# Nanobody variants against a Paenibacillaceae LytTR-type protein

The target is an HTH LytTR-type domain-containing protein from Paenibacillaceae.

Target sequence: MMNVGLEERGVYEDLNPYETYFFKIGAHGLVCFHGRNYSIKQRLSAEQTSKLISDPRFYRISTNCYVNLTQVSEIRDNVVWFRDERHGIKTISVPRRNLEQLKRLIPSQRGKVTAGVN

Starting nanobody, numbered sequentially rather than by an antibody scheme: DVQLVESGGGLVQPGGSLRLSCAASGFTISSLIMSWFRQAPGKEREFIGAIGGERGLNYYADSEKGRFTISRDNSKNTLYLQMNSLRPEDTAVYYCAARYVGPIDYDDDEIYWGQGTLVTVSS

This is the structural model for those sequences.
């Protein structure tokens, strides 16, 4: 287990997993959720996982990684930015082949240059 | 070893200015997202702003727009926070932070914190 004293843990009891920024699926149903002030691992049933990955809010950017389209603040330089006024910024790099489709799925990001200024 | 060392804190009068520095070692600051946070006595740590990418793109919390400027000097591997028009409520310990995000299919993300530097704004 990584030292998470830098980011408060244990608050996920009140968390809606469908409001997470992105999640990564690991072995044996273990899902790592990354939200505004948390990075937590939770074991999900096959049914729970299937519902999660099938939800239209999530777009698959790699074998095991899903981005919440409704939580994206901005896409710059192949990187998705998730911003929170109080808790700061998280990012995740997007493979170039998924980038243009991802931008089209988020209205505020359509037409923006991947490597350029906003 | 990753290290972040803040400096430049001190006592300043309301309306004054102060520039904080965060010297980084063990990594290149342009390769990560660098952020400033602060924690006032009895309050939760709060985000001020961030800078990242090769082009140094910034983001600021709305509450801090206009008074604070984040910059960096990649040749010195140093992050800066310029604070203007300081108010007593800006009294806090100021921290810089670096967020490492591992390979996309691997969950080894980390956040590194400096020790903090105290800023006191008193009339």
């Amino acid at each position: 287990m990584m030292n998470v004293g830098l980011e408060e843990r244990g608050v996920y009891e009140d968390l809606n997993p469908y409001e997470t920024y992105f999640f990564k699926i690991g072995a044996h149903g273990l899902v790592c959720f990354h939200g505004r002030n948390y990075s937590i691992k939770q074991r999900l049933s096959a049914e729970q996982t299937s519902k999660l990955i099938s939800d239209p809010r999530f777009y698959r950017i790699s074998t095991n990684c899903y981005v919440n389209l409704t939580q994206v603040s901005e896409i710059r330089d192949n990187v998705v930015w998730f911003r929170d006024e109080r808790h700061g910024i998280k990012t995740i790099s997007v493979p170039r082949r998924n980038l243009e489709q991802l931008k089209r799925l988020i209205p505020s990001q359509r037409g923006k240059v991947t490597a350029g200024v906003n | 070893d990753v290290q972040l060392v803040e400096s430049g804190g001190g006592l300043v009068q309301p309306g004054g200015s102060l520039r904080l520095s965060c010297a980084a070692s063990g990594f290149t600051i342009s390769s990560l997202i660098m952020s400033w946070f602060r924690q006032a006595p009895g309050k939760e740590r709060e985000f001020i702003g961030a800078i990242g990418g090769e082009r140094g793109l910034n983001y600021y919390a709305d509450s801090e727009k206009g008074r604070f400027t984040i910059s960096r000097d990649n040749s010195k591997n140093t992050l800066y926070l310029q604070m203007n028009s300081l108010r007593p409520e800006d009294t806090a310990v100021y921290y810089c932070a670096a967020r490492y995000v591992g390979p996309i299919d691997y969950d080894d993300d980390e956040i590194y914190w400096g020790q903090g530097t105290l800023v006191t704004v008193s009339s």

All structures and binding outcomes described here are computed predictions, not measurements.

## CDR2 and CDR3 along the target's strands

Y59N, in the nanobody's CDR2, gives a predicted loss, so the starting design remains the running best. Tyr59 lies against target Arg83 and Ile89, whereas the asparagine variant has no reliably modelled binding position. A short amide probably cannot cover the surface that the ring does.

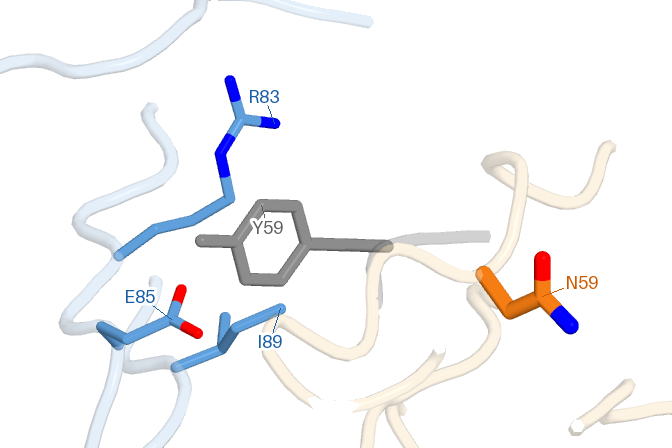
Y59N overlaid on the earlier pose near target Arg83, Glu85 and Ile89, with the old side chain gray, the new one orange and target residues blue. Here and below, any dashes link polar atoms that lie close in one sampled model; the discussion ignores those that don't recur across predictions.

G102A, in CDR3, is predicted to stabilize the complex and becomes the running best. Gly102 has no lasting contact, while Ala102 forms a backbone-to-backbone hydrogen bond with target Ser93. The binder shifts: its Ile33 reaches target Ile89, its Glu44 forms a salt bridge with target Arg86, and its Tyr59 hydrogen-bonds to target Glu74. In exchange, binder Ile104 leaves target Cys65, and binder Asp105 loses its hydrogen bonds to target Ser62 and Asn64. Alanine is less flexible than glycine and may hold the loop against the strand.

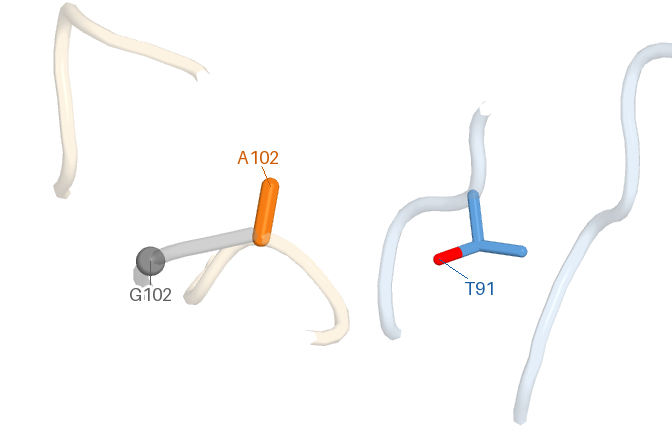
G102A near target Thr91, with the old binder overlaid on the new pose.

R99Y, also in CDR3, brings a large predicted loss. Arg99 forms a salt bridge with target Glu7, hydrogen-bonds to the backbone of target Ile89 and rests against target Lys90 despite their like charges. With tyrosine, no convincing complex emerges, perhaps because a rigid ring cannot follow arginine's path to that backbone.

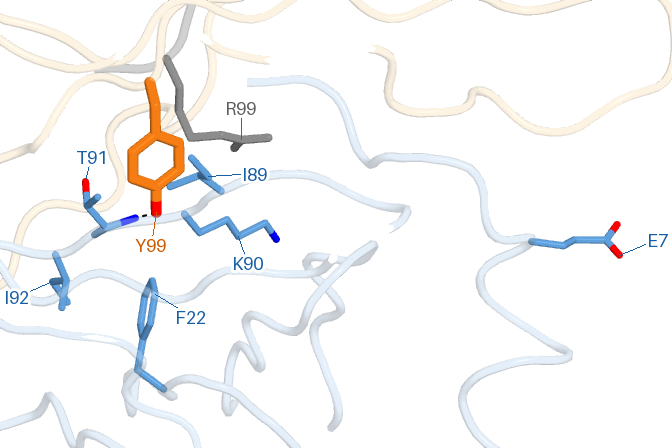
R99Y among target Glu7, Phe22, Ile89 and Lys90.

R99V is predicted to destabilize the complex severely too, leaving the binder's placement uncertain. Short, branched valine has no polar group to replace arginine's interactions, which suggests that excess bulk is not the only way to fail here.

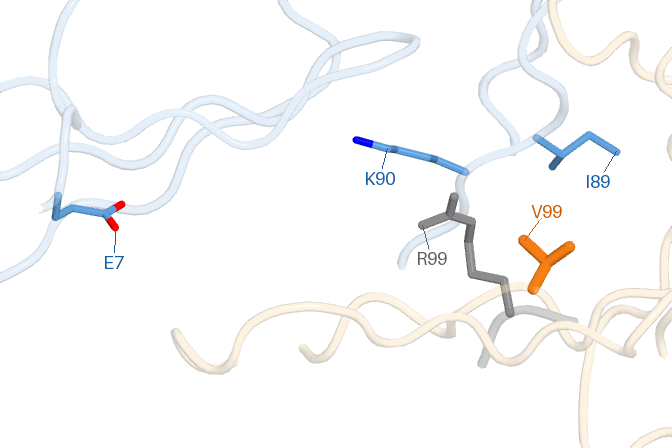
R99V with target Glu7, Ile89 and Lys90.

The CDR2 mutation N58S leaves the prediction about level and is not kept. Neither side chain touches the target consistently, which may explain the tolerance. Elsewhere, binder Tyr59 gains a hydrogen bond to target Arg76 and binder Ala102 meets target Ile92, while binder Asp109 loses its hydrogen bond to target Ser39.

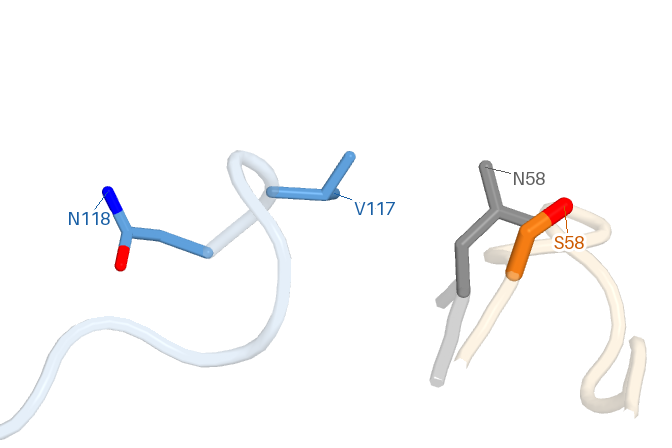
N58S with target Val117 and Asn118.

Back in CDR3, R99Q makes no appreciable predicted difference, and the running best keeps arginine. Gln99 gives up the salt bridge to target Glu7 and the contact with target Lys90, including its like-charge pairing, but still hydrogen-bonds to the target's Ile89 backbone. Taken with tyrosine and valine, this suggests that a flexible hydrogen-bond donor matters more than positive charge.

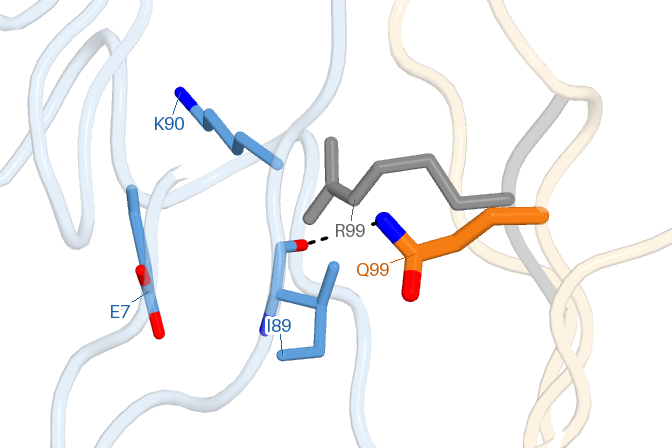
R99Q beside target Glu7, Ile89 and Lys90.

A large predicted loss follows from Y59R in CDR2. In the running best, Tyr59 hydrogen-bonds to target Glu74 and sits against target Trp81, Arg83 and Ile89; the arginine variant cannot be placed with confidence. Since asparagine also fares poorly, the aromatic ring seems important, and repulsion from target Arg83 may add to arginine's cost.

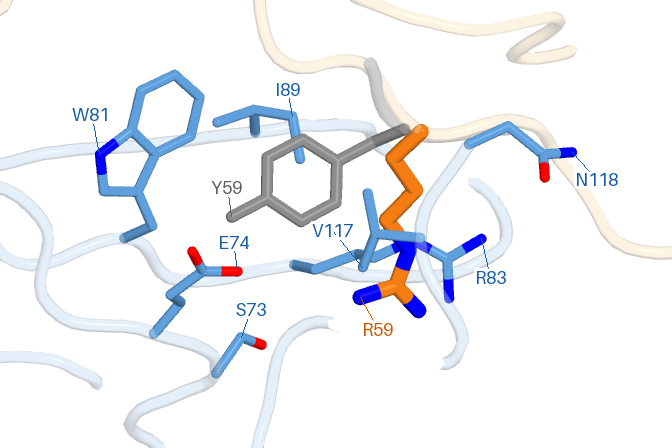
Y59R overlaid on the earlier pose, with target Glu74, Trp81, Arg83 and Ile89.

## The middle of CDR3 and the CDR2 glycines

A102R is predicted to destabilize the complex strongly. Ala102 pairs its CDR3 backbone with that of target Ser93, and the arginine candidate yields no dependable arrangement. Such a close approach between backbones may leave too little room for a long side chain.

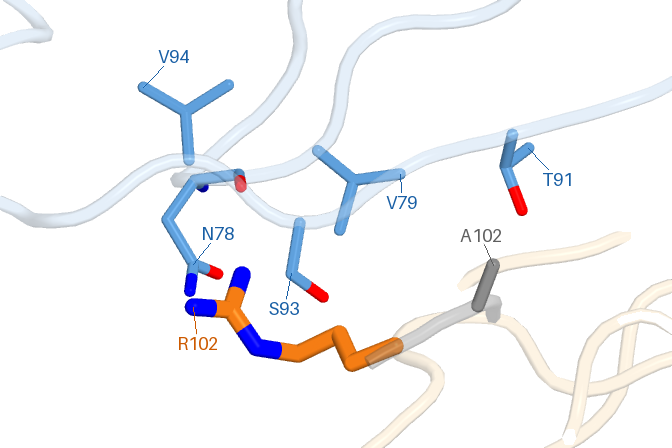
A102R overlaid on the earlier pose, near target Val79, Thr91 and Ser93.

D105P, further along CDR3, also produces a large predicted loss, with no well-defined complex. Asp105 has no persistent target contact in the running best, so its contacts do not explain this. Proline restricts the backbone and removes its amide hydrogen, which could distort the loop.

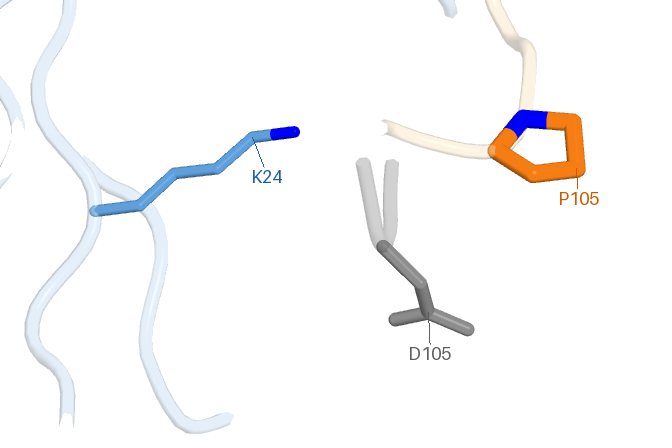
D105P overlaid on the earlier pose, with target Lys24.

With G53F in CDR2, predicted stability is essentially unchanged, and glycine stays. Gly53 only grazes target Trp81, and Phe53 merely brushes target Val79, so the ring apparently finds little to bury. Added contacts elsewhere, from binder Phe47 to target His87 and from binder Ala102 to target Phe22 and Thr91, bring no net advantage.

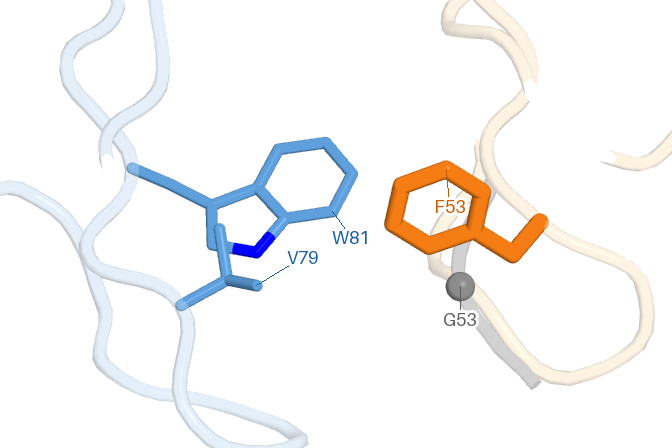
G53F near target Val79 and Trp81.

I104A, in CDR3, is about neutral in the prediction and is not carried forward. Ile104 nestles against target Ile61, Ser62 and Pro95, of which alanine reaches only Ile61. Binder Tyr59 also loses target Glu74 and Trp81, but binder Ala102 gains contacts with target Thr91 and Ile92 that may compensate.

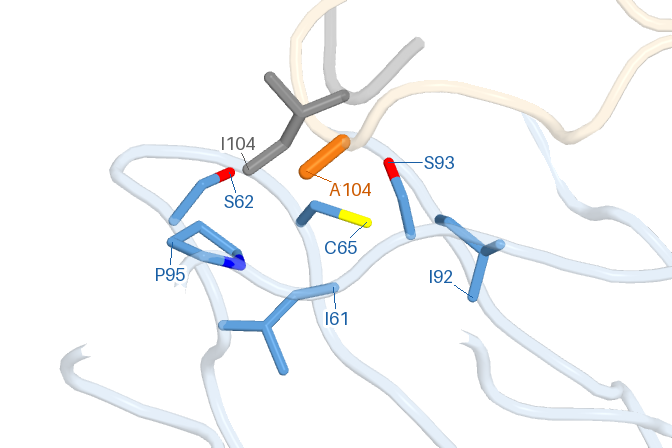
I104A with target Ile61, Ser62, Cys65 and Pro95.

G52R, in CDR2, results in a large predicted loss. Gly52 makes only glancing contact with target Trp81, and with arginine the binding position is unresolved. So faint a contact hardly accounts for the result; crowding or a changed loop shape is plausible.

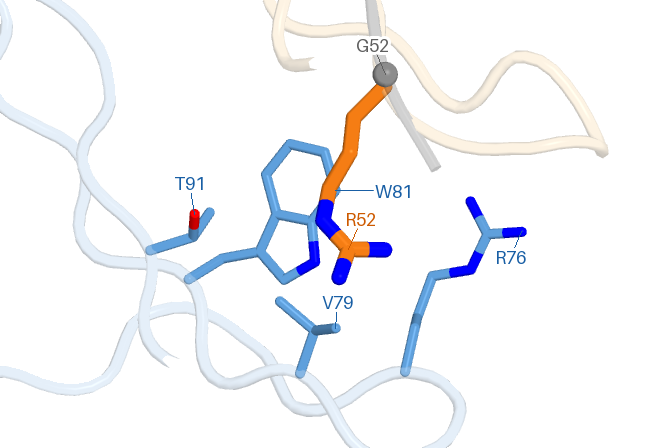
G52R overlaid on the earlier pose, among target Arg76, Val79, Trp81 and Thr91.

## Around target Trp81 and Thr91

The CDR3 candidate V101Q shows neither a predicted gain nor a loss, so valine is retained. Contact with target Val79 gives way to a hydrogen bond from the residue's backbone to target Thr91, and binder Ala102 picks up target Ile92. Binder Arg99 loses its salt bridge to target Glu7, again suggesting that this pairing is dispensable, although binder Asp109 also escapes that glutamate's like charge.

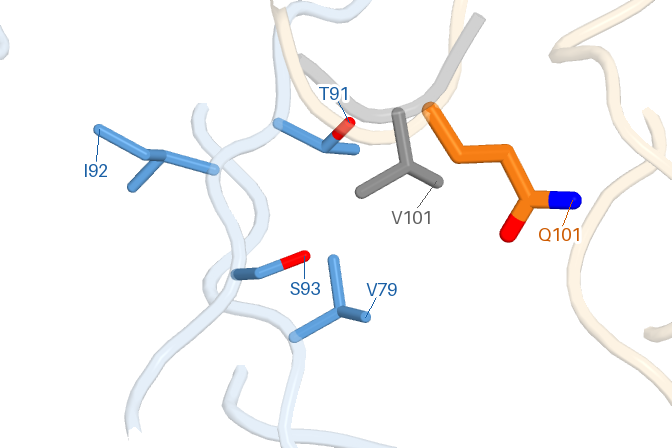
V101Q beside target Val79, Thr91, Ile92 and Ser93.

I33L, in CDR1, is predicted to destabilize the complex and is set aside. Ile33 touches target Trp81, Ile89 and Thr91, whereas leucine misses Thr91. The side chains are equal in size and similarly hydrophobic, so isoleucine's branch near the backbone probably fits this surface better.

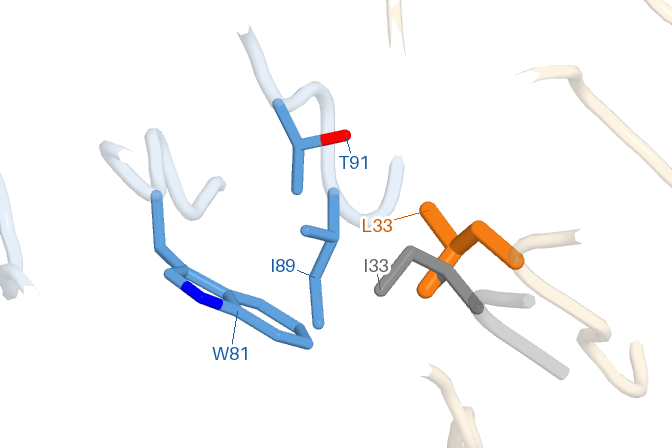
I33L against target Trp81, Ile89 and Thr91.

P103T, in CDR3, delivers a large predicted gain and joins G102A in the running best. Proline and threonine both hydrogen-bond through their backbone to target Lys24. The difference appears next door, where binder Ala102 now settles against target Phe22 and Ile92 and adds a backbone-to-backbone hydrogen bond with target Thr91. Removing the proline ring may let the loop pair more fully with the strand. Some of these contacts also appear in neutral candidates, however, so they may not explain the whole effect.

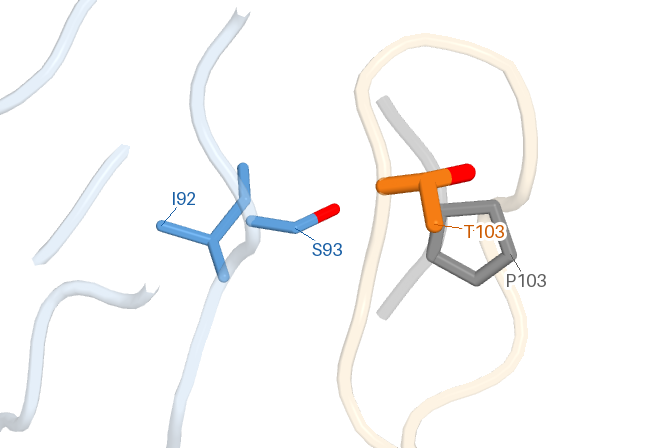
P103T with target Ile92 and Ser93.

L57F, in CDR2, is predicted to stabilize the complex further and is kept. Leu57 rests on target Arg76 and Trp81; Phe57 holds both and extends to target Glu74. A broad aromatic face likely suits the flat groups of arginine and tryptophan while covering more surface.

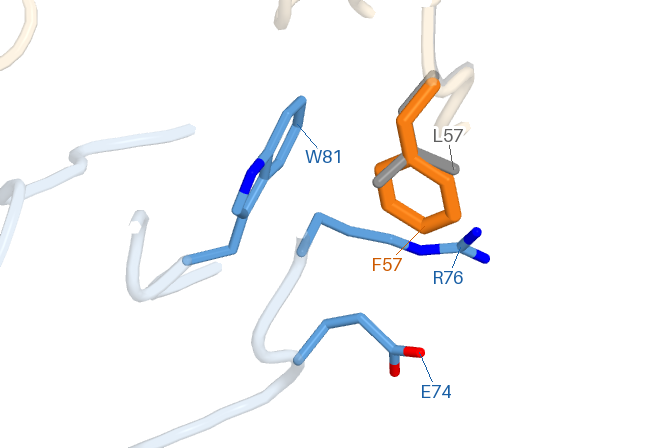
L57F against target Glu74, Arg76 and Trp81.

## The interface as a whole

The best design overall is L57F+G102A+P103T, a large predicted gain over the start, with a confidently modelled interface.

Its sequence: DVQLVESGGGLVQPGGSLRLSCAASGFTISSLIMSWFRQAPGKEREFIGAIGGERGFNYYADSEKGRFTISRDNSKNTLYLQMNSLRPEDTAVYYCAARYVATIDYDDDEIYWGQGTLVTVSS

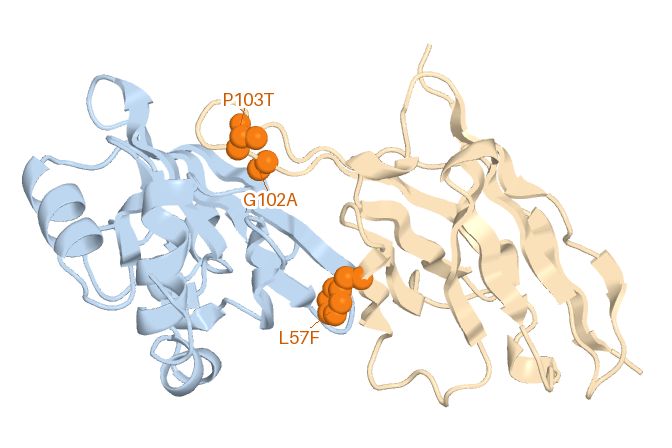
The whole final complex, with the target pale blue, the binder pale orange and the side chains that differ from the start as orange spheres.

The predictions favor a binder whose CDR3 backbone pairs with the target strand from Thr91 to Ser93, with a small alanine at binder position 102 and threonine rather than proline at 103. Binder position 99 suits a flexible donor, arginine or glutamine, that reaches the target's Ile89 backbone. Around target Trp81 and Ile89, they favor well-shaped hydrophobic groups on the binder: isoleucine at 33, phenylalanine at 57 and tyrosine at 59.

Other modelled contacts are untested by mutation. Binder framework residues Phe37, Glu44 and Phe47 cover the target from Glu85 to Ile89, while binder Asp107 and Asp109 engage the patch of target Lys24, His34 and Lys90.

Binder positions 53, 58, 101 and 104 tolerate the substitutions tried, without benefit. The predictions disfavor arginine at 52, 59 or 102, asparagine at 59, tyrosine or valine at 99, leucine at 33 and proline at 105.